Substitutions in a minibinder against a DUF4262 domain-containing protein

The target is a DUF4262 domain-containing protein from Gammaproteobacteria. Its site comprises a β-strand rich in hydrophobic residues, together with the surrounding helices and loops.

Target sequence: MSKSEIKENIEECGWHFLFVFDPNGEHEDFSYSVGLEEKFDHPEIIIFGLKKDSAHAIIADIVEDIKSGVKMEPNTKLGNVIGGGFEVMFKPIISSAYKEYLGTAVDYYGREFRALVMFWPDKSNLLPTEKGCEVTVQDEALAIV

Starting minibinder, 63 residues: QPPLTREQRIFPEALEQGGEPELNSTLEELRELARAYEEGDEEVEIEPDESSGGGRYYVHMPP

Modelled complex:
């Protein structure tokens, strides 16, 4: 996809979506946004371990909240992001991880920008940062926050 | 209080229907995406991730 096509999506819709995957199974799959920093003064959002269509729908829903003026507060449990009484937590990504995980956003901005991982819980509402969480597909994200 | 949007229902509905298998991609599904790209018969915009050490792909989707 060309840079101009990504720019058009951001101008018209406020953001662009990417799903990144490794068919060799050596790295966890993840999705992220491009454009939120430029259009809404909000960090980009990255989600590990969800199917691409699910991650797309969840980020799209979060972006609608952001368009209405909501800011996702980092480092605190938040309800009403994914529904069902489940809670998430957003955490800033360390700068050394940007090129490996946010390469398209790095190329698009050509400058510093903010990014947050959204951690999502297991069926018992335990996040990967909590003892006893049974979901492991977000473990790679724990190493970059 | 306003009703939940369709997107806000996806996580709880997938979990109710089948749990983590409904939320997560299997390696087989991801291998099929990569194979479709390599054979040139896929309409989805799939590209190699040049910023990785090799072996990863990314998919663009409209918002």
């Amino acid at each position: 996809m060309s840079k101009s096509e990504i720019k058009e999506n951001i101008e018209e819709c406020g953001w662009h979506f990417l799903f990144v995957f490794d068919p060799n199974g050596e790295h966890e799959d993840f999705s992220y946004s491009v454009g939120l920093e430029e259009k809404f003064d909000h960090p980009e959002i990255i989600i590990f371990g969800l199917k691409k269509d699910s991650a797309h729908a969840i980020i799209a829903d979060i972006v609608e909240d952001i368009k209405s003026g909501v800011k996702m507060e980092p480092n605190t449990k938040l309800g009403n992001v994914i529904g069902g009484g489940f809670e998430v937590m957003f955490k800033p990504i360390i700068s050394s991880a940007y090129k490996e995980y946010l390469g398209t956003a790095v190329d698009y901005y050509g400058r510093e920008f903010r990014a947050l991982v959204m951690f999502w819980p297991d069926k018992s509402n335990l996040l990967p940062t909590e003892k006893g969480c049974e979901v492991t597909v977000q473990d790679e994200a724990l190493a970059i926050v | 209080q306003p009703p939940l949007t369709r997107e806000q229902r996806i996580f709880p509905e997938a979990l109710e229907q089948g749990g983590e298998p409904e939320l997560n991609s299997t390696l087989e599904e991801l291998r099929e995406l990569a194979r479709a790209y390599e054979e040139g018969d896929e309409e989805v915009e799939i590209e190699p991730d040049e910023s990785s050490g090799g072996g990863r792909y990314y998919v663009h989707m409209p918002p």

All structures and effects described here come from computation, and none has been confirmed by experiment. Substitutions are always in the binder. Each mutant is made from and compared with the reference, meaning the best design so far, which is initially the starting minibinder.

Mutant 1. Swapped into the reference, Val59Ile is predicted to leave binding essentially unchanged. Binder Val59, in the second strand, pairs its backbone with target Phe19 and rests against target Phe19, Phe21 and Lys52. Isoleucine is also hydrophobic and β-branched, which may explain the tolerance, although the mutant cannot be placed reliably on the target. Valine stays.

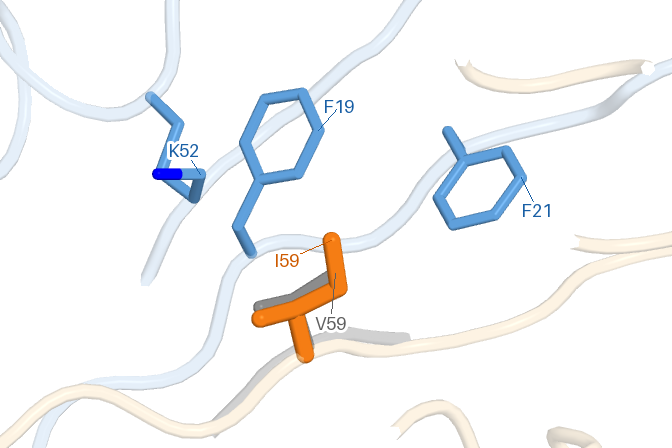
Val59Ile beside target Phe19, Phe21 and Lys52, with the old side chain in gray, the new one in orange and target residues in blue. Dashes in these pictures mark polar contacts in a single prediction; the text counts only contacts that most of the models share.

Mutant 2. The affinity of Tyr57Trp is estimated to be lower than that of the reference. Binder Tyr57, in the same strand, pairs its backbone with target Phe21 and lays its ring against target Phe21 and Pro23. The mutant's pose is uncertain, but the larger indole may fit this surface poorly. Tyrosine is retained.

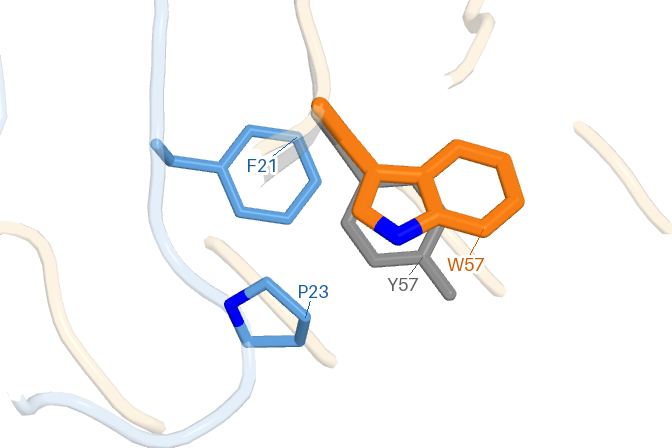
Tyr57Trp with target Phe21 and Pro23.

Mutant 3. With Glu7Asp, modelled engagement with the target likely fades. Binder Glu7, in the first helix, lies against target Ala57 and Asp61. Aspartate keeps a negative charge beside an acidic residue while being shorter and less suited to a helix. Either difference could matter, and no dependable pose distinguishes them. The substitution is dropped.

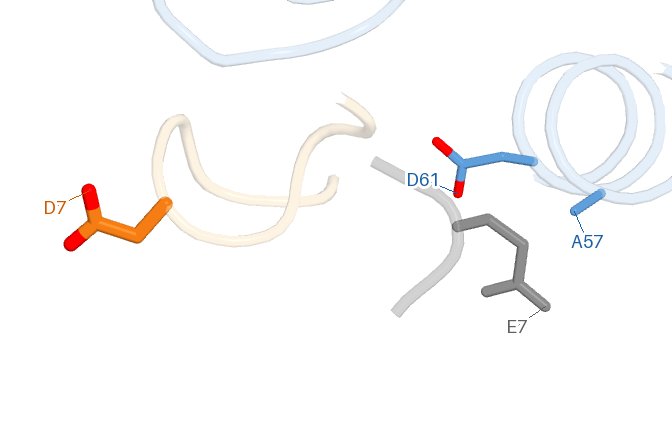
Glu7Asp laid onto the reference pose, with target Ala57 and Asp61.

Mutant 4. Introducing Leu30Gly is predicted to impair binding. Binder Leu30 projects from the second helix onto target Phe19 and Phe21. The mutant complex is unresolved, but glycine presumably leaves these rings less covered and may loosen the helix. Leucine stays.

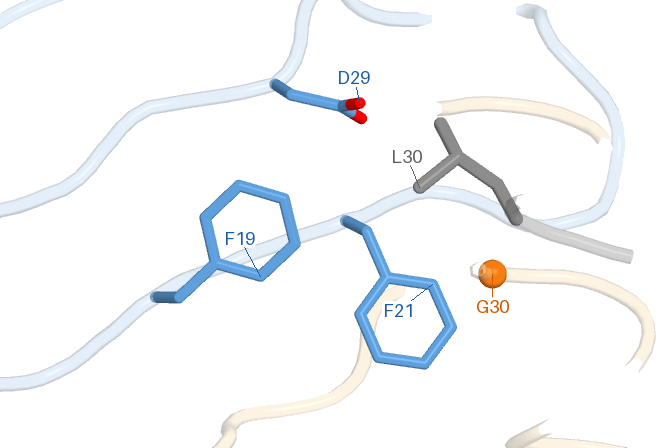
Leu30Gly near target Phe19, Phe21 and Asp29.

Mutant 5. The estimated affinity of Glu47Ile is close to that of the reference. Binder Glu47, in the first strand, hydrogen-bonds to the backbone of target Met1. An isoleucine side chain cannot do so, suggesting that this bond to the chain end contributes little, though the mutant's placement is uncertain. The reference stands.

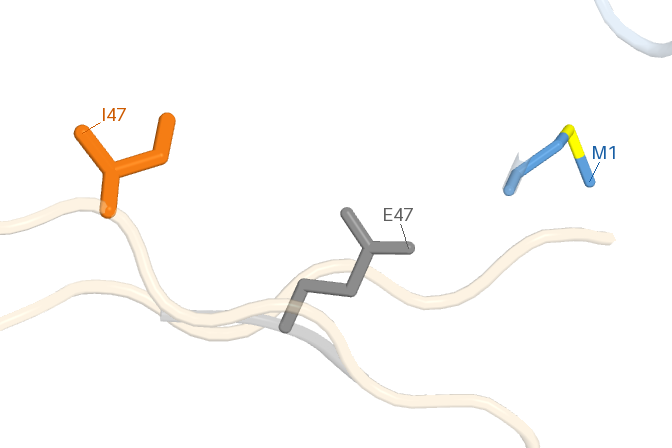
Glu47Ile laid onto the reference pose, beside target Met1.

Mutant 6. With Leu27His, predicted engagement likely remains steady. Binder Leu27, in the second helix, meets a target loop at Pro23 and Gly25. The histidine's contacts cannot be assigned, but tolerance of a more polar ring suggests little need for leucine in particular. The substitution is not carried forward.

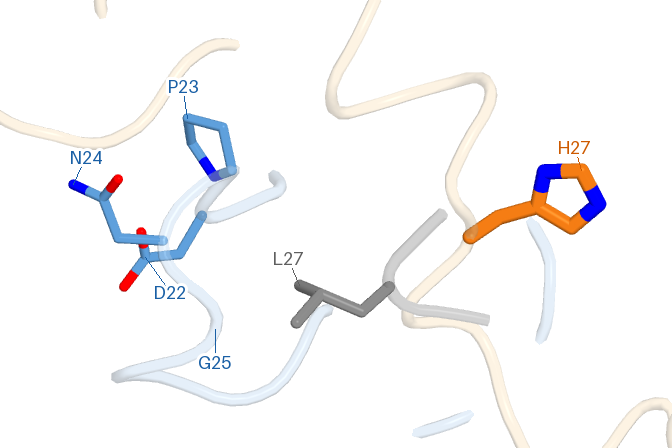
Leu27His beside the target loop from Asp22 to Gly25.

Mutant 7. Placed in the reference, Leu27Pro does not appreciably alter predicted binding. Proline only grazes target Pro23, and the binder shifts. Binder Arg6 gains a salt bridge to target Asp65, and binder Ile10 reaches target Ile58 and Ile82, while binder Glu7, Phe11 and Pro12 lose contact with target Ala57, Trp120 and Gly83, respectively. These gains and losses may offset each other. Leucine stays.

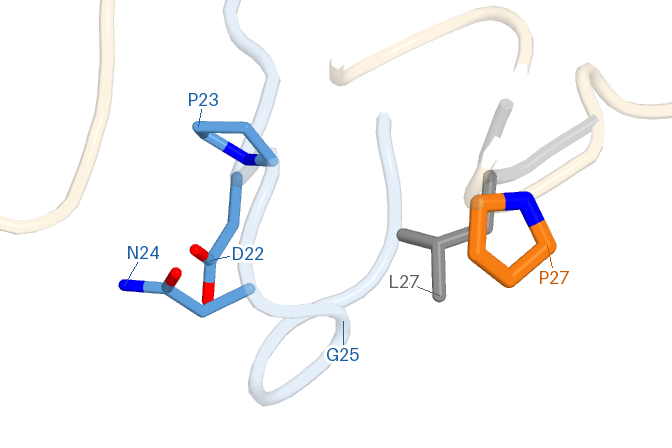
Leu27Pro with target Asp22, Pro23, Asn24 and Gly25.

Mutant 8. The affinity of Arg56Gln is computed to fall below that of the reference. Binder Arg56, in the loop before the second strand, lies against target Phe21, Asp22 and His27 and forms a salt bridge with target Glu100. Shorter, neutral glutamine cannot supply that charge pairing, a plausible cause even without a reliable mutant pose. Arginine is retained.

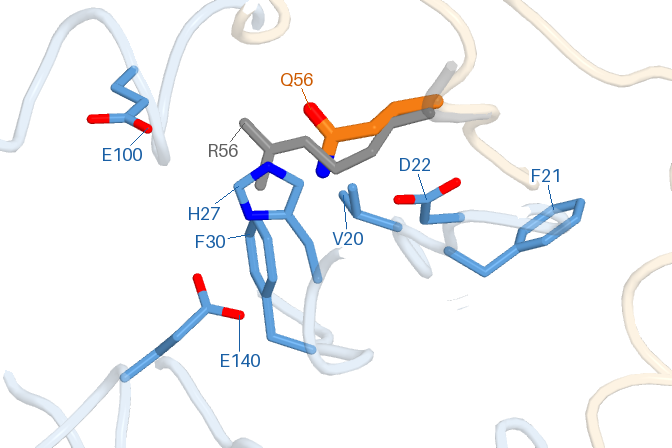
Arg56Gln among target residues including Phe21, Asp22, His27 and Glu100.

Mutant 9. With Thr5Glu, modelled engagement likely holds steady. Binder Thr5, in the opening loop, hydrogen-bonds to target Asp61, whereas glutamate merely brushes target Asn80 in a shifted pose. Binder Arg6 and Arg9 gain salt bridges to target Asp61 and Asp65, respectively, perhaps compensating as binder Phe11 leaves target Ile82 and Trp120. Threonine stays.

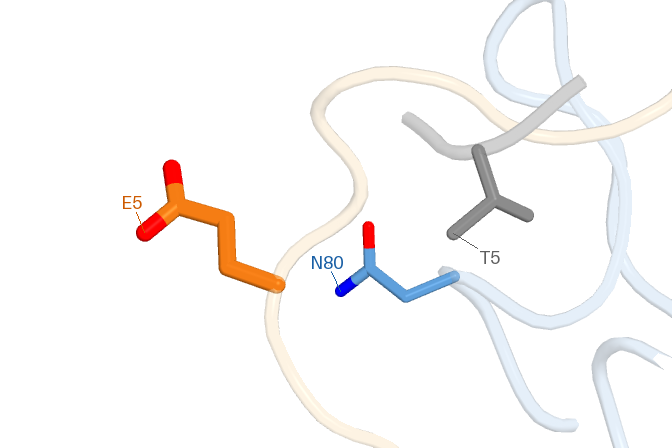
Thr5Glu near target Asn80, with the reference binder laid onto the new pose.

Mutant 10. Swapped into the reference, Arg31Met is predicted to weaken binding. Binder Arg31, in the second helix, rests on target Pro23 and hydrogen-bonds to its backbone. Methionine offers length but no side-chain donor, so the missing bond may be responsible, although the mutant's pose is too uncertain to confirm this. Arginine is kept.

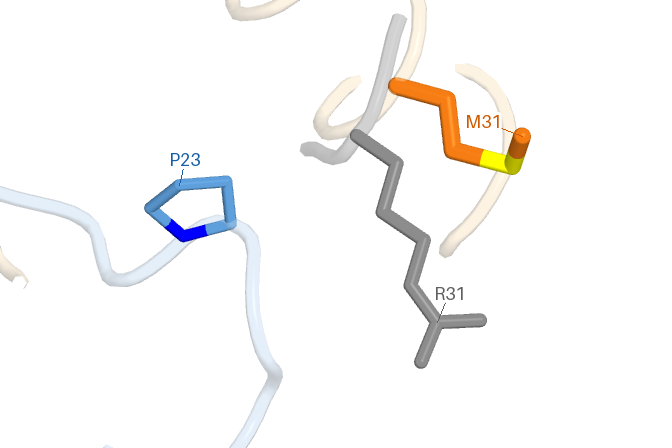
Arg31Met beside target Pro23.

Mutant 11. The estimated affinity of Phe11Gly is lower than that of the reference. Binder Phe11, in the first helix, sits in a hydrophobic cluster of target Ile82, Phe86, Trp120 and Pro121. No trustworthy pose emerges for the mutant, but removing the ring probably leaves this patch unfilled. Phenylalanine stays.

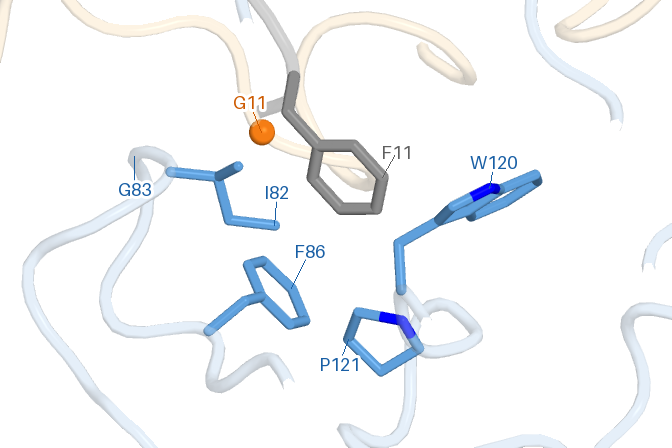
Phe11Gly with target Ile82, Gly83, Phe86, Trp120 and Pro121.

Mutant 12. With Ser51Arg, engagement is expected to remain much the same. Binder Ser51, in a loop, makes only glancing contact with target Lys99 and Gly103. The longer arginine settles against target Gly103, but this peripheral contact apparently adds little. The reference is unchanged.

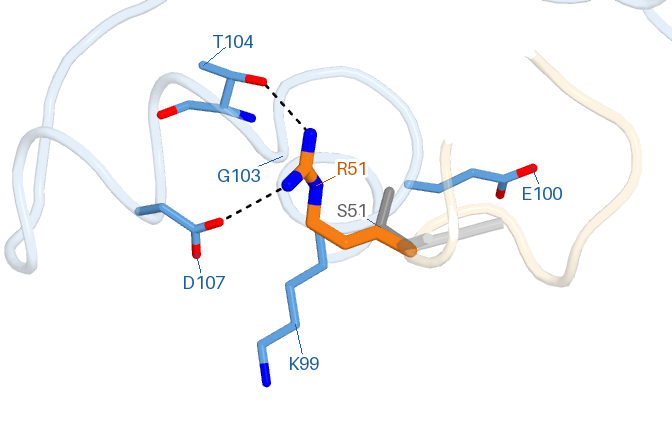
Ser51Arg near target Lys99, Glu100, Gly103, Thr104 and Asp107.

Mutant 13. Introducing Leu33Phe impairs predicted binding. Binder Leu33, in the second helix, contacts target Phe21, as do binder Leu30, Tyr57 and Val59. A bulkier, rigid ring may crowd this shared space, though the mutant's own contacts remain undetermined. Leucine is retained.

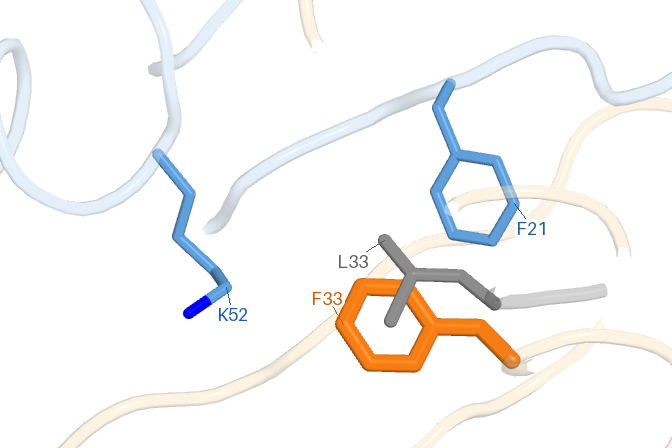
Leu33Phe with target Phe21 and Lys52.

Mutant 14. The affinity of Tyr58Ile is estimated to be far higher than that of the reference. Binder Tyr58, in the second strand, contacts target Leu18 and Val20, whereas isoleucine keeps only Leu18. Elsewhere, binder Arg6 and Ile10 gain contact with target Asp61 and Ile58, respectively, and binder Ser51 hydrogen-bonds to the backbone of target Lys99. Binder Glu7 leaves target Ala57, and binder Asn24 loses its hydrogen bond to target Gly49. The local contacts do not explain so large an effect, but β-branched isoleucine may steady the strand that pairs with the target. This mutant becomes the reference.

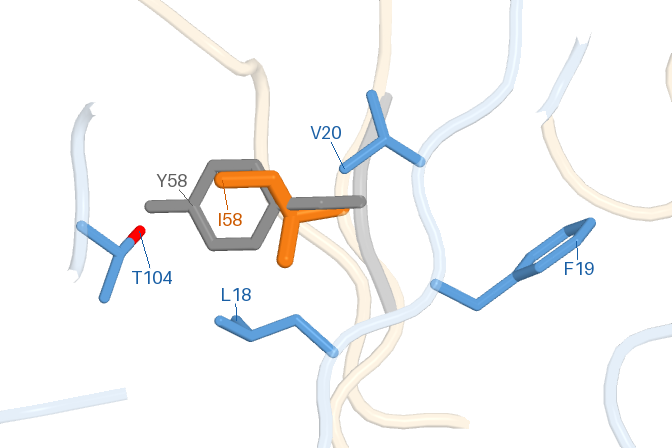
Tyr58Ile beside target Leu18, Phe19, Val20 and Thr104.

Mutant 15. With Asn24Val, modelled engagement likely intensifies. In the reference, binder Asn24 lies in a loop against target Gly49 without hydrogen-bonding to it. Valine instead meets target Val137, and exchanging an amide for a nonpolar contact plausibly helps. Binder Leu27 also gains contact with target Gly25, while the recently formed contacts of binder Ile10 and Ser51 lapse. Asn24Val joins Tyr58Ile in the reference.

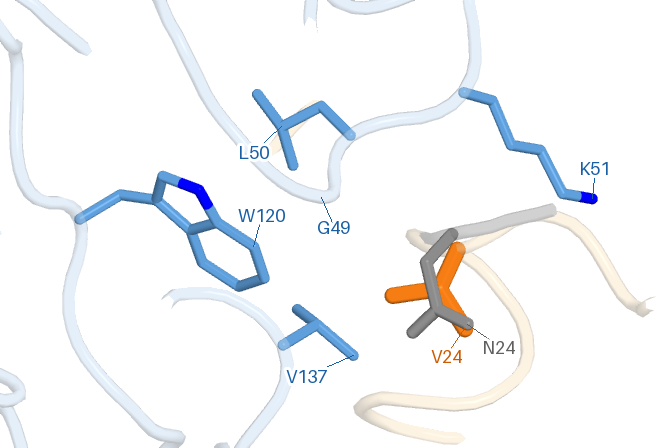
Asn24Val with target Gly49, Leu50, Lys51, Trp120 and Val137.

Mutant 16. Swapped into the reference, Glu7Gly is predicted to boost binding. Binder Glu7 touches target Ala57 and Asp61, bringing two negative charges close together. With glycine, the backbone at binder positions 7 and 8 hydrogen-bonds to target Asp61, as does binder Thr5, and binder Arg6 meets target Ala57. Removing the acidic side chain probably relieves repulsion and lets the start of the helix approach the carboxylate, a benefit that aspartate would not offer. Binder Arg31 loses its hydrogen bond to target Pro23. The substitution is carried into the reference.

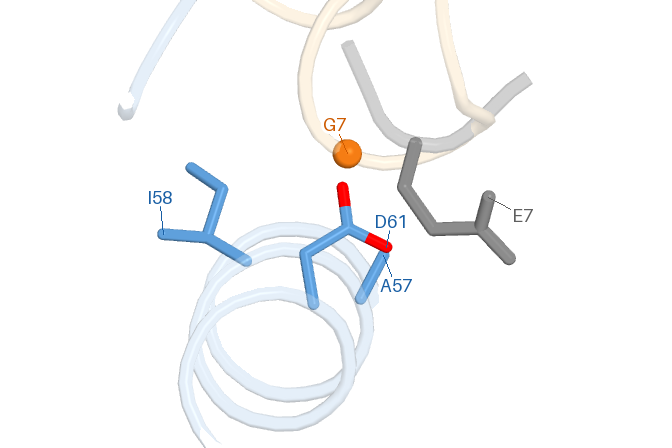
Glu7Gly with target Ala57, Ile58 and Asp61.

Mutant 17. The computed affinity of Leu23Phe is lower than that of the reference. Binder Leu23, in a loop, contacts target Leu50 and pairs its backbone with target Lys51. Phenylalanine keeps both interactions and reaches target Trp120, while binder Glu29 gains a salt bridge to target Lys51 and binder Leu33 meets target Lys52. These added contacts leave the decline unexplained. Leucine stays.

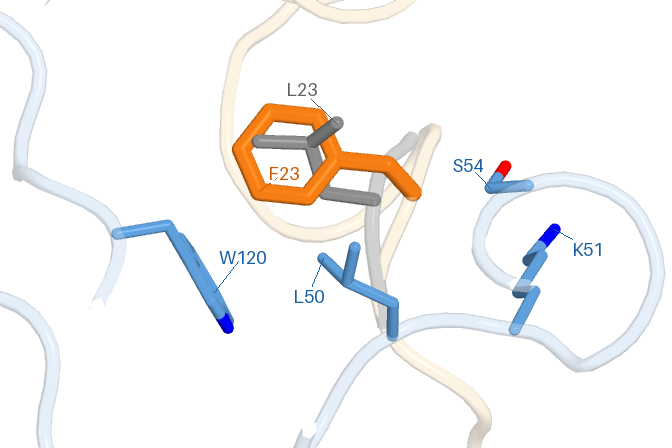
Leu23Phe among target Leu50, Lys51, Ser54 and Trp120.

Mutant 18. With Glu20Lys, predicted engagement likely fades. Binder Glu20, in a loop, rests against target Val135, whereas lysine finds no lasting partner. Binder Gln8 also loses its backbone bond to target Gly83, and binder Ile10 loses a contact with target Ile58 that the reference had regained. These losses may outweigh the restored hydrogen bond between binder Arg31 and target Pro23. Glutamate is retained.

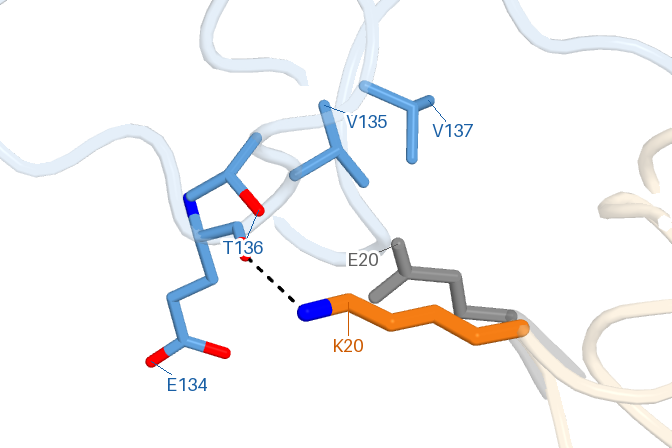
Glu20Lys beside the target segment from Glu134 to Val137.

Mutant 19. Placed in the reference, Arg31Ala leaves predicted binding about the same. Binder Arg31 now rests on target Pro23 without a hydrogen bond, and alanine scarcely reaches that residue. Binder Gln8 and Leu27 gain contact with target Gly83 and Asn24, respectively. The contrast with Arg31Met may arise because the bond at stake in that mutant is already absent here. The reference stands.

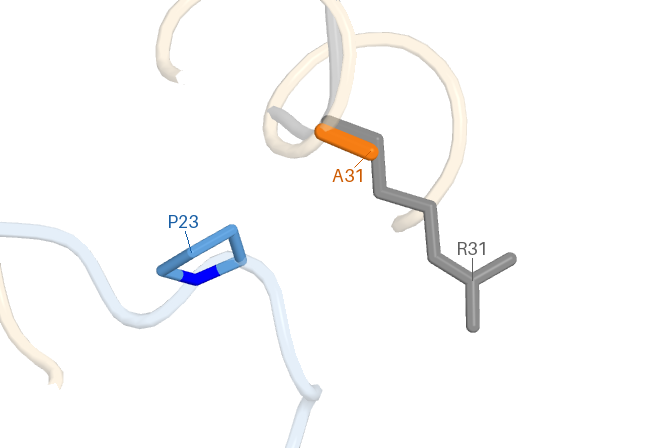
Arg31Ala beside target Pro23.

The best design of the series is Glu7Gly + Asn24Val + Tyr58Ile, which is predicted to bind far better than the starting minibinder and has a confidently modelled interface.

Final sequence: QPPLTRGQRIFPEALEQGGEPELVSTLEELRELARAYEEGDEEVEIEPDESSGGGRYIVHMPP

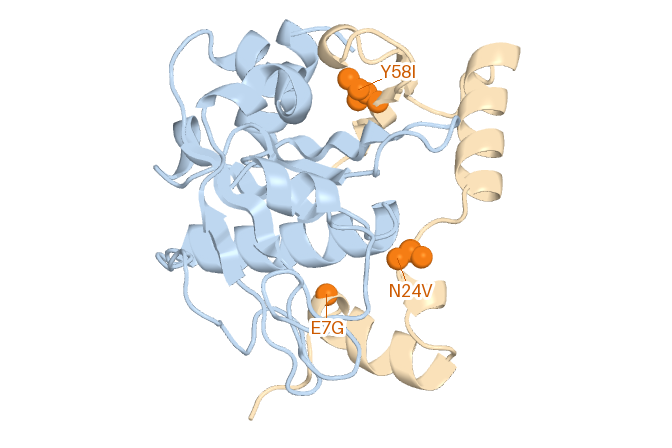
The whole final complex, with the target in pale blue, the binder in pale orange and the side chains that differ from the start as orange spheres.

The predictions favor a binder whose strand pairs with the target's, with binder Tyr57, Val59 and Met61 making backbone hydrogen bonds to target Phe21, Phe19 and Phe17. Within this strand, isoleucine is much preferred to tyrosine at position 58, over target Leu18, and either valine or isoleucine serves at 59. Around target Phe21, the models favor leucine at binder positions 30 and 33, tyrosine at 57, and a long, positive side chain at 56 to reach target Glu100.

Away from the strand, they favor binder Phe11 in the hydrophobic patch around target Phe86 and Trp120, leucine at binder position 23, a small nonpolar residue at 24, and glutamate over lysine at 20. Glycine at binder position 7 appears to let the backbone engage target Asp61. Binder positions 5, 27, 47 and 51 tolerate the substitutions tried, and binder Arg31 seems to matter mainly when it hydrogen-bonds to target Pro23.

The predictions disfavor an acidic side chain at binder position 7, removal of the hydrophobic side chains at 11 or 30, loss of the charge at 56, and larger aromatic residues at 23, 33 or 57, even where the extra bulk adds contacts.